A methionine on a β-strand, with leucines nearby and polar loops around it, gives this site its character. The target is UDP-4-amino-4,6-dideoxy-N-acetyl-beta-L-altrosamine N-acetyltransferase from Acinetobacter baumannii, and the binder is a 114-residue nanobody. All structures here are predicted, and every verdict on binding is computed from their interfaces, not measured.

Target sequence: MLDQKNAQLRLLGHDDLEMVLQWRNHDDIRKWMDNSDIITLSDHFAWFERNKNRTDRLFYIFEYQQQPQGYISFVMIPNSTAYEWGFYIKPDAEKGMGQLLGNIALNHAFNKLGLEKGFGQVLSFN

Starting nanobody: DVQLQESGGGLVQAGGSLRLSCAASGSLSGMVLVGWWRQAPGKEREFVARIDSGGNTRLADSVKGRFTISIDSAENTLALQMNRLKPEDTAVYYCFAPRQSEYWGQGTQVTVSS

Computed backbone of the complex, before any changes:
């Protein structure tokens, strides 16, 4: 039984990028993305470098019992308490991880980021 | 990278007022969201107030009606006006901007004596 007390979000770091890319490029995940092309490691690193100092978006690793299970992004909408969010769970993760991430993400946005209205989005790696 | 530096903390009696300031190395008015969080001893950091690029604000329920958040574009500073302070407002107050490297400034101590 999945327990919300064991779930957390931590900021995506440089050391996470290869792992996240492997998830993103997996057929089961890639087919649901806005851009379903394979992403190269160099493009993935360049994407992180372009975005790591932006102040309108945040990227996280979702962990369960301190083990990475997924990725989530928040993109804040200017002049608003609204945000767009999108996520994916690693391949072969335990059933229910997506629902758990969704629940903690809404709490995180409201209680940690001061945001109110979230809109789901199809993730784009660009 | 944007650097944040808080100031204006101190010791004040209950019922009093303080004004906190946060200086930023980048333009605050260009940021989608900036704000204030606080951390009391032995507790997790909690949301206090935020302001967006359009000037819209949100305050935590525990401070609503007592605190006001604002940006001074000319001075490029974020302010938190704290009125009718209570002992439970005692905390380190952090300026916040969303960034992958670090959300926080270094913090400024506010102590409210009964």
């Amino acid at each position: 039984m999945l327990d919300q007390k064991n779930a957390q979000l931590r900021l995506l770091g440089h050391d996470d990028l290869e792992m996240v890319l492997q998830w993103r490029n997996h057929d089961d995940i890639r087919k649901w993305m806005d851009n379903s092309d394979i992403i190269t490691l160099s493009d993935h690193f360049a994407w992180f470098e372009r975005n790591k100092n932006r102040t309108d978006r945040l990227f996280y690793i979702f962990e369960y019992q301190q083990q990475p299970q997924g990725y989530i992004s928040f993109v804040m909408i200017p002049n608003s308490t609204a945000y767009e969010w999108g996520f994916y769970i690693k391949p072969d993760a335990e059933k229910g991880m997506g629902q758990l991430l969704g629940n903690i993400a809404l709490n995180h946005a409201f209680n940690k980021l001061g945001l109110e209205k979230g809109f789901g989005q199809v993730l784009s790696f660009n | 990278d944007v650097q944040l530096q808080e100031s204006g903390g101190g010791l004040v009696q209950a019922g009093g007022s303080l004004r906190l300031s946060c200086a930023a190395s980048g333009s605050l008015s260009g940021m989608v969201l900036v704000g204030w969080w606080r951390q009391a001893p032995g507790k997790e950091r909690e949301f206090v107030a935020r302001i967006d690029s359009g000037g819209n604000t949100r305050l935590a329920d525990s401070v609503k009606g007592r605190f006001t958040i604002s940006i001074d574009s000319a001075e490029n500073t974020l302010a938190l006006q704290m009125n009718r302070l209570k002992p439970e407002d005692t905390a380190v107050y952090y300026c916040f901007a969303p960034r992958q490297s670090e959300y926080w400034g270094q913090g400024t101590q506010v102590t409210v004596s009964s």

Numbering runs sequentially along each chain and follows no antibody scheme. Swaps are always in the binder, and each round is built on and compared with the current lead, meaning the best design so far.

## Round 1: F96W

In CDR3, binder F96 only grazes target L113. Enlarging it to tryptophan is predicted to weaken binding, so the starting design stays. The variant cannot be placed on the target with confidence, leaving no contacts to explain the loss.

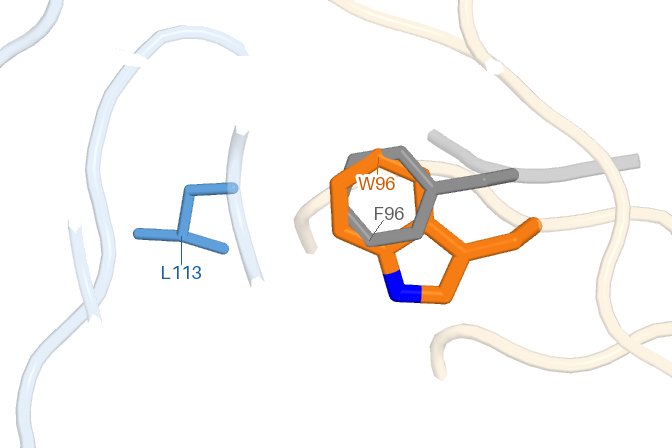
F96W beside target L113, with the old side chain in gray, the new one in orange and the target in blue. Only one of the repeated predictions is pictured each time, with dashes for its possible hydrogen bonds; a bond that most other predictions lack is treated as absent in the text.

## Round 2: F96W + S101A

The same tryptophan now comes with a swap at binder S101, which brushes target K52 and N53. This pair is also a poorer predicted binder than the current lead. No reliable pose emerges, and all we learn about the alanine is that it does not rescue the tryptophan.

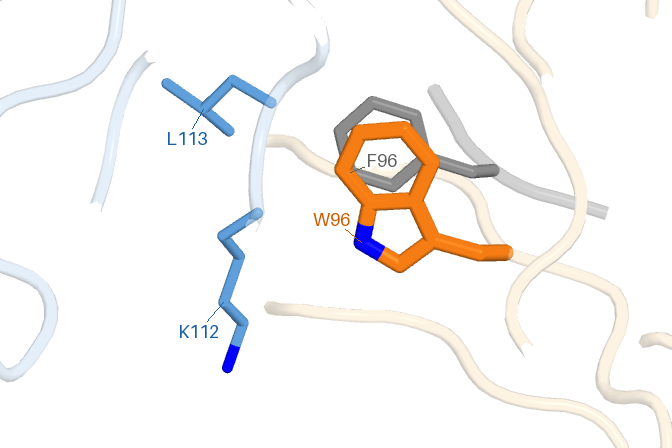
The F96W swap of this pair, with target K112 and L113.

## Round 3: G54A

Binder G54, in CDR2, hydrogen-bonds through its backbone to target N79. Alanine is predicted to be tolerated, with no gain, and is not kept. The bond survives and the methyl group rests against N79, but binder N56 loses its bond to that residue's backbone and binder R58 stops packing against target E116. These small changes may cancel.

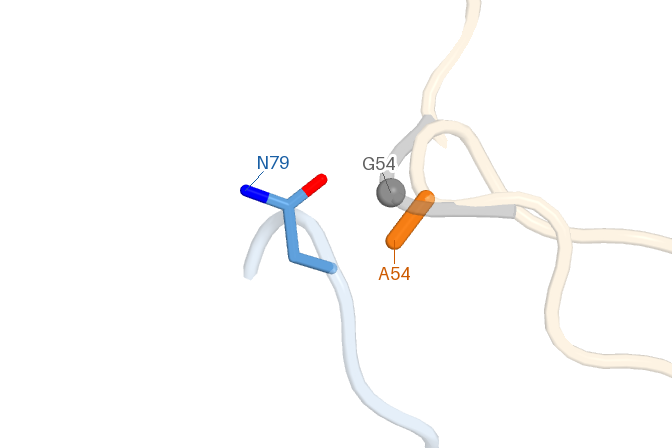
G54A next to target N79.

## Round 4: V32H + P98F

Both positions touch the strand methionine, target M76. V32 in CDR1 also meets target D56, while P98 in CDR3 meets target T55 and L58. Together the swaps are predicted to be severely damaging, and they are dropped. The model finds no convincing pose. Two rings may crowd this patch, though neither swap can be blamed individually.

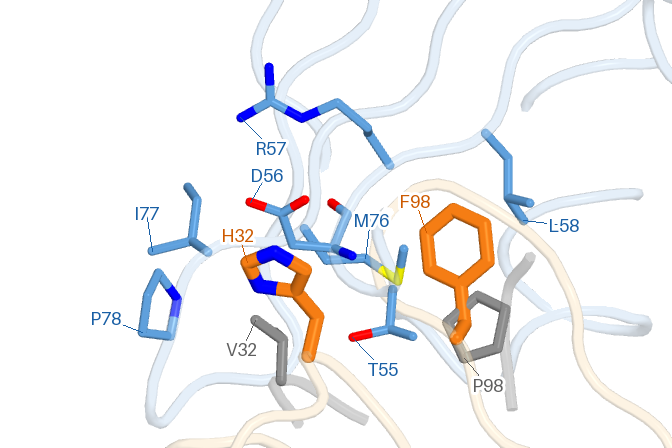
V32H + P98F laid onto the earlier pose, near target T55, D56, L58 and M76.

## Round 5: G54S + Y103Q

Binder G54 has its backbone bond to target N79, and Y103 in CDR3 lies against target L11, L58 and Y60, hydrogen-bonding to the last. Predicted binding is essentially unchanged, so the current lead stands.

The new serine bonds to and packs against target N79, while the glutamine finds no steady partner. A few packing contacts go elsewhere, but binder R99 reaches target N53, and binder S101 bonds to target K52 and N53. CDR3 may be compensating for the missing ring.

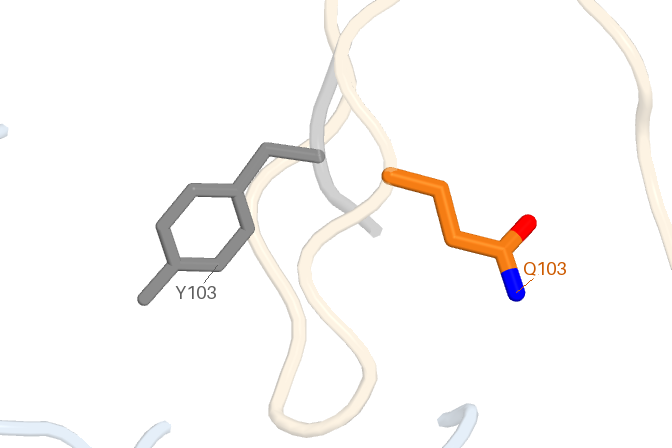
Y103Q, with the old binder laid onto the new pose and no target residue close enough to draw.

## Round 6: Q100R

Binder Q100, in CDR3, hydrogen-bonds to the backbone of target L12 and F59. It also shares a backbone-to-backbone bond with target K52 and nestles against K52, L58 and F59. The arginine variant is predicted to bind far more weakly and is discarded. It has no dependable pose. Glutamine's amide can both donate and accept hydrogen bonds, which the longer, charged arginine side chain probably cannot mimic.

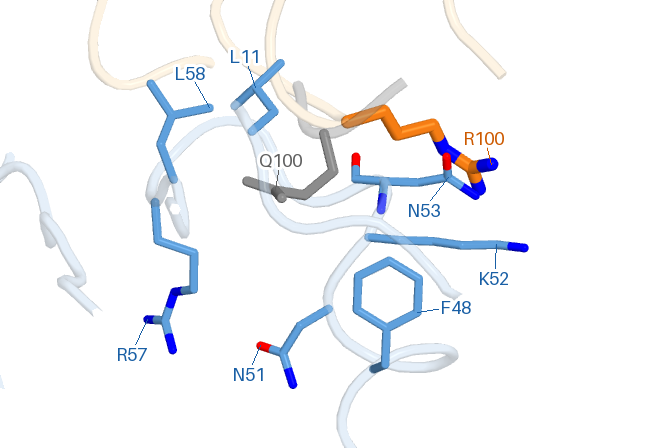
Q100R laid onto the earlier pose, among target residues including F48, K52 and L58.

## Round 7: Q100S

The same glutamine, with its bonds to the target backbone, now becomes a small polar residue. This too is predicted to weaken binding greatly, and Q100 stays. Placement is again uncertain, but serine is probably too short to reach the same partners. Excess bulk alone cannot explain both results.

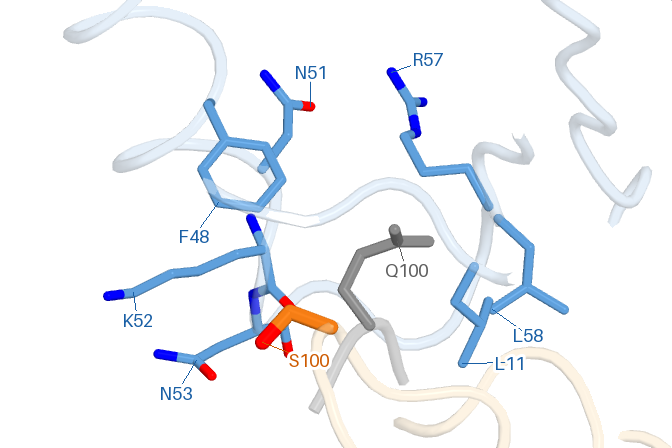
Q100S superimposed on the earlier pose, with target L11, F48, K52 and L58 nearby.

## Round 8: S101Y

Binder S101 makes only glancing contact with target K52 and N53. Tyrosine there gives a poorer predicted binder, which is set aside. Without a trustworthy pose the cause is unclear, although a lightly engaged position need not have room for a ring.

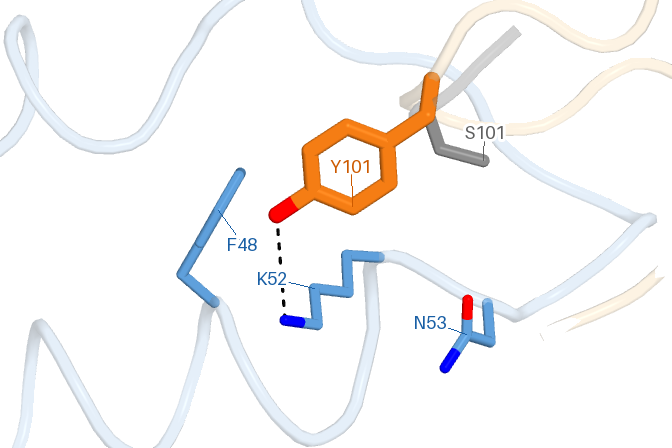
S101Y with target F48, K52 and N53.

## Round 9: D52L

In CDR2, binder D52 sits against target N79 and hydrogen-bonds to the backbone of target S80. Leucine is predicted to strengthen binding, and this variant becomes the current lead.

The leucine packs against target S80 and T81. Binder V32 gains target P78, and binder F96 settles onto target L113. In exchange, binder N56 loses its bond to target N79, and binder R58 loses its salt bridge with target E116. Exposed polar bonds compete with water, so nonpolar packing may be worth more along this loop.

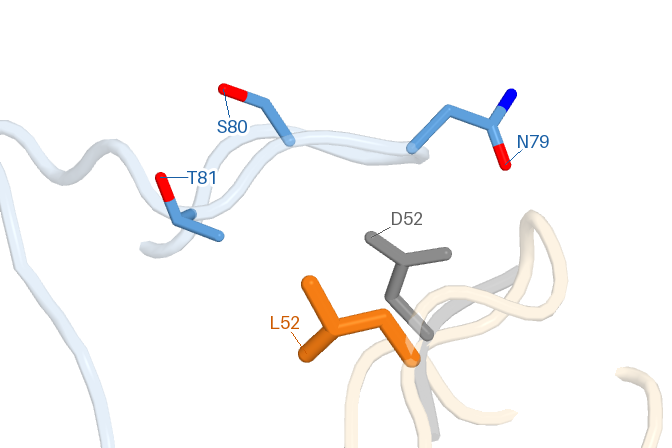
D52L alongside target N79, S80 and T81.

## Round 10: S101A

In the current lead, binder S101 just skims target L11. Alanine is predicted to be neutral and is not carried forward. It skims L11 in the same way, suggesting that the hydroxyl adds little. Two contacts lapse at no apparent cost: binder V32 with target P78, and binder Q100 with target L58.

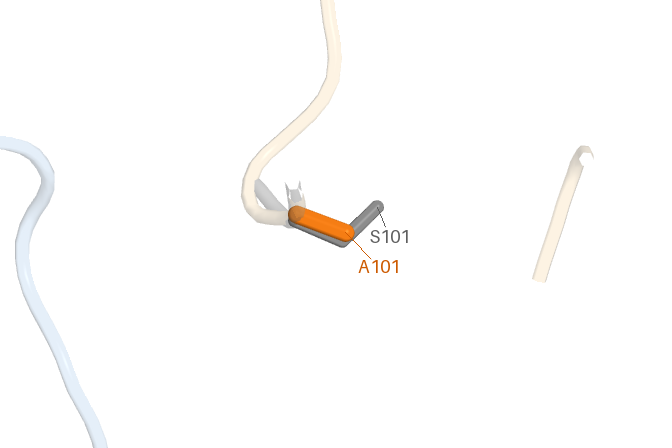
S101A, with no target residue near enough to be shown.

## Round 11: L33I + P98L

Binder L33, in CDR1, touches target M76 and L115, while binder P98 touches target L58 and M76. The double swap is predicted to bind far more tightly and takes over as the current lead.

I33 now meets target L113, and L98 spans target L11 and L58. Binder V32 shifts from target D56 and P78 to T55 and L58, binder M31 leaves target T55, and binder R50 gains a bond to the backbone of target L113. The aliphatic side chains seem to reseat the nanobody on the hydrophobic patch, perhaps helped by freeing CDR3 of a proline. The credit belongs to the pair, since neither swap is tried alone.

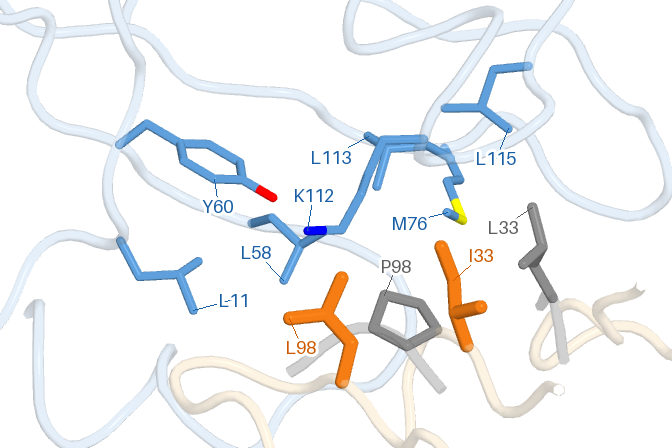
L33I + P98L among target L11, L58, M76, L113 and L115.

## Round 12: S101A

With the neighboring contacts rearranged, binder S101 still only grazes target L11. Alanine again leaves predicted binding about where it was, and serine stays. The faint contact persists, while binder R58 stops packing against target F110. Either small side chain appears to serve.

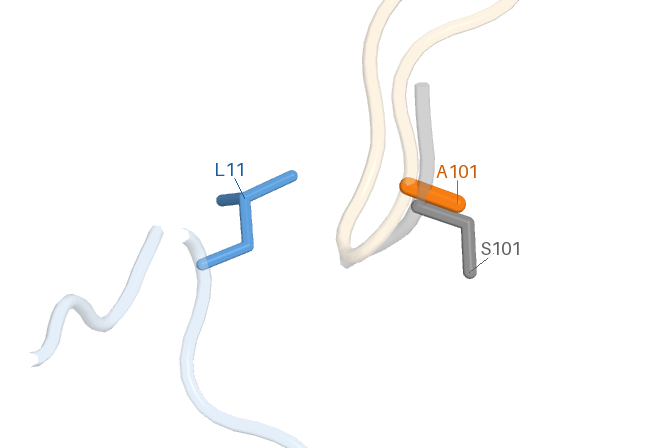
S101A near target L11.

## Round 13: Q100Y

Binder Q100 retains its bonds to the backbone of target L12 and F59, and now lies against target F48, K52 and F59. Tyrosine is predicted to be highly damaging and is rejected.

The ring touches target K52 and the residue bonds to target N53, but both original backbone bonds vanish. New contacts from binder W37 to target N111 and binder R99 to target N53 do not make up for it. With three very different replacements all faring badly, the amide's reach and bonding pattern look like the requirement.

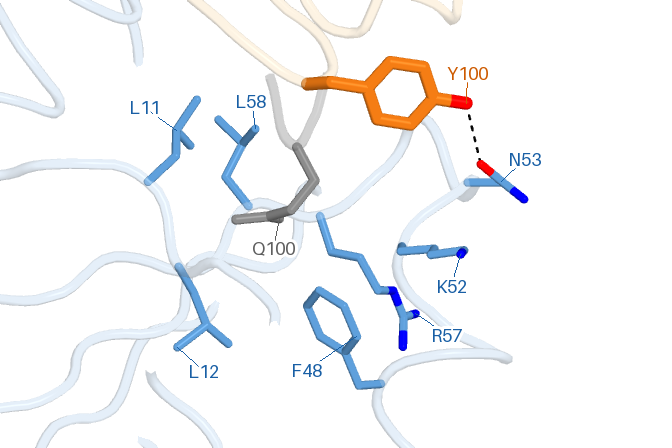
Q100Y surrounded by target L12, F48, K52 and N53.

## Round 14: F96W

Binder F96, which began at the edge of target L113, now rests against target K112. This time tryptophan is predicted to be advantageous, and it joins the current lead.

It packs against the same lysine, so the contacts alone do not explain the gain. A broader ring may cover more of the lysine's aliphatic stem. Since the identical swap hurt in round 1, the intervening swaps have probably changed the room available to it.

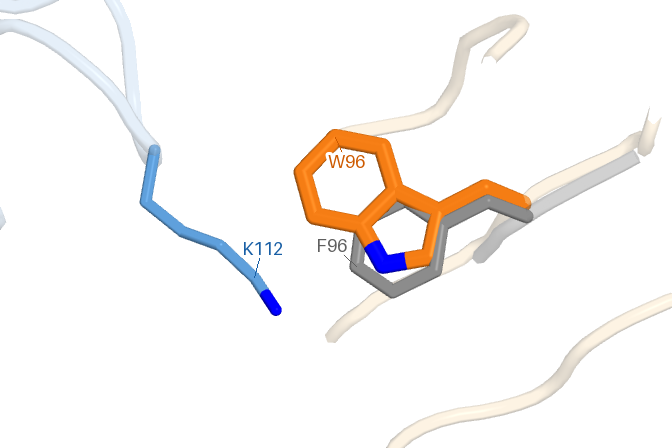
F96W against target K112.

## Round 15: V32Y

Binder V32 fits among target T55, L58 and M76. Tyrosine makes a much poorer predicted binder, so valine remains. The ring keeps those partners and adds target D56 and R57, and other contacts appear elsewhere, yet binder I33 loses target M76. The bulk may pry apart a snug fit even while touching more residues.

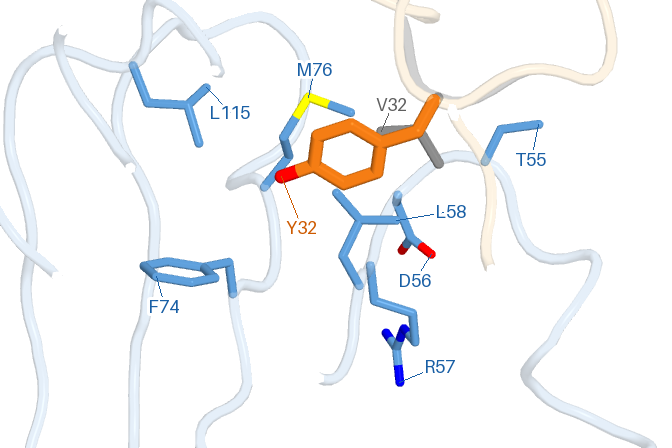
V32Y with target T55, D56, R57, L58 and M76.

## Round 16: L98W

Binder L98 leans on target L58. Tryptophan is predicted to weaken binding sharply, and the current lead is retained. No credible pose is found, but the rigid indole is plausibly too large for a space that accepts proline or leucine.

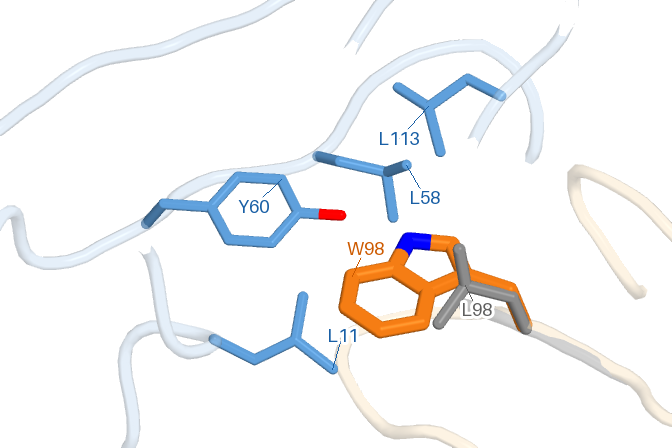
L98W laid onto the earlier pose, beside target L11, L58, Y60 and L113.

## What this target wants

The best design overall carries L33I + D52L + F96W + P98L. It is predicted to bind far more tightly than the start, with a confidently modelled interface.

Final nanobody: DVQLQESGGGLVQAGGSLRLSCAASGSLSGMVIVGWWRQAPGKEREFVARILSGGNTRLADSVKGRFTISIDSAENTLALQMNRLKPEDTAVYYCWALRQSEYWGQGTQVTVSS

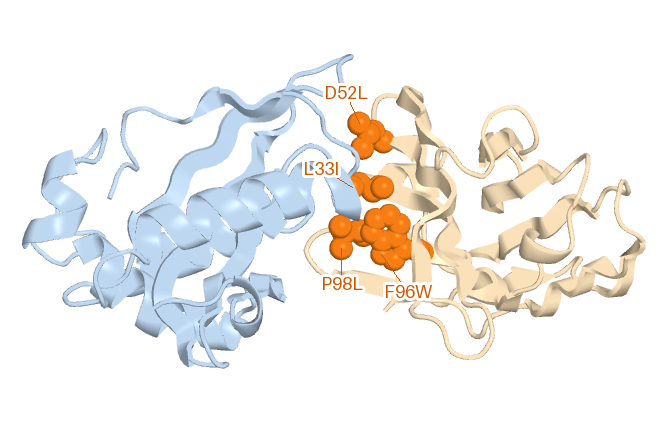
The final complex, with the target in pale blue, the binder in pale orange and the changed side chains as orange spheres.

The predictions favor glutamine at binder position 100, bonded to the backbone of target L12 and F59. They also favor medium-sized aliphatic side chains over the hydrophobic patch. Binder V32, I33 and L52 surround target M76 and reach target L58, L113 and L115 respectively, while binder L98 also covers target L58.

At the end of the target helix, K112 packs against binder W37 and W96 and forms a salt bridge with binder E102, although W96 is favored only with the other kept swaps present. Binder R50 bonds to the backbone of target L113 and G114, and binder R58 to that of target F110, but neither arginine is tested by a swap.

Small residues are predicted to be tolerated at binder positions 54 and 101. The predictions argue against replacing Q100, and against aromatic bulk at binder positions 32, 98 and 101.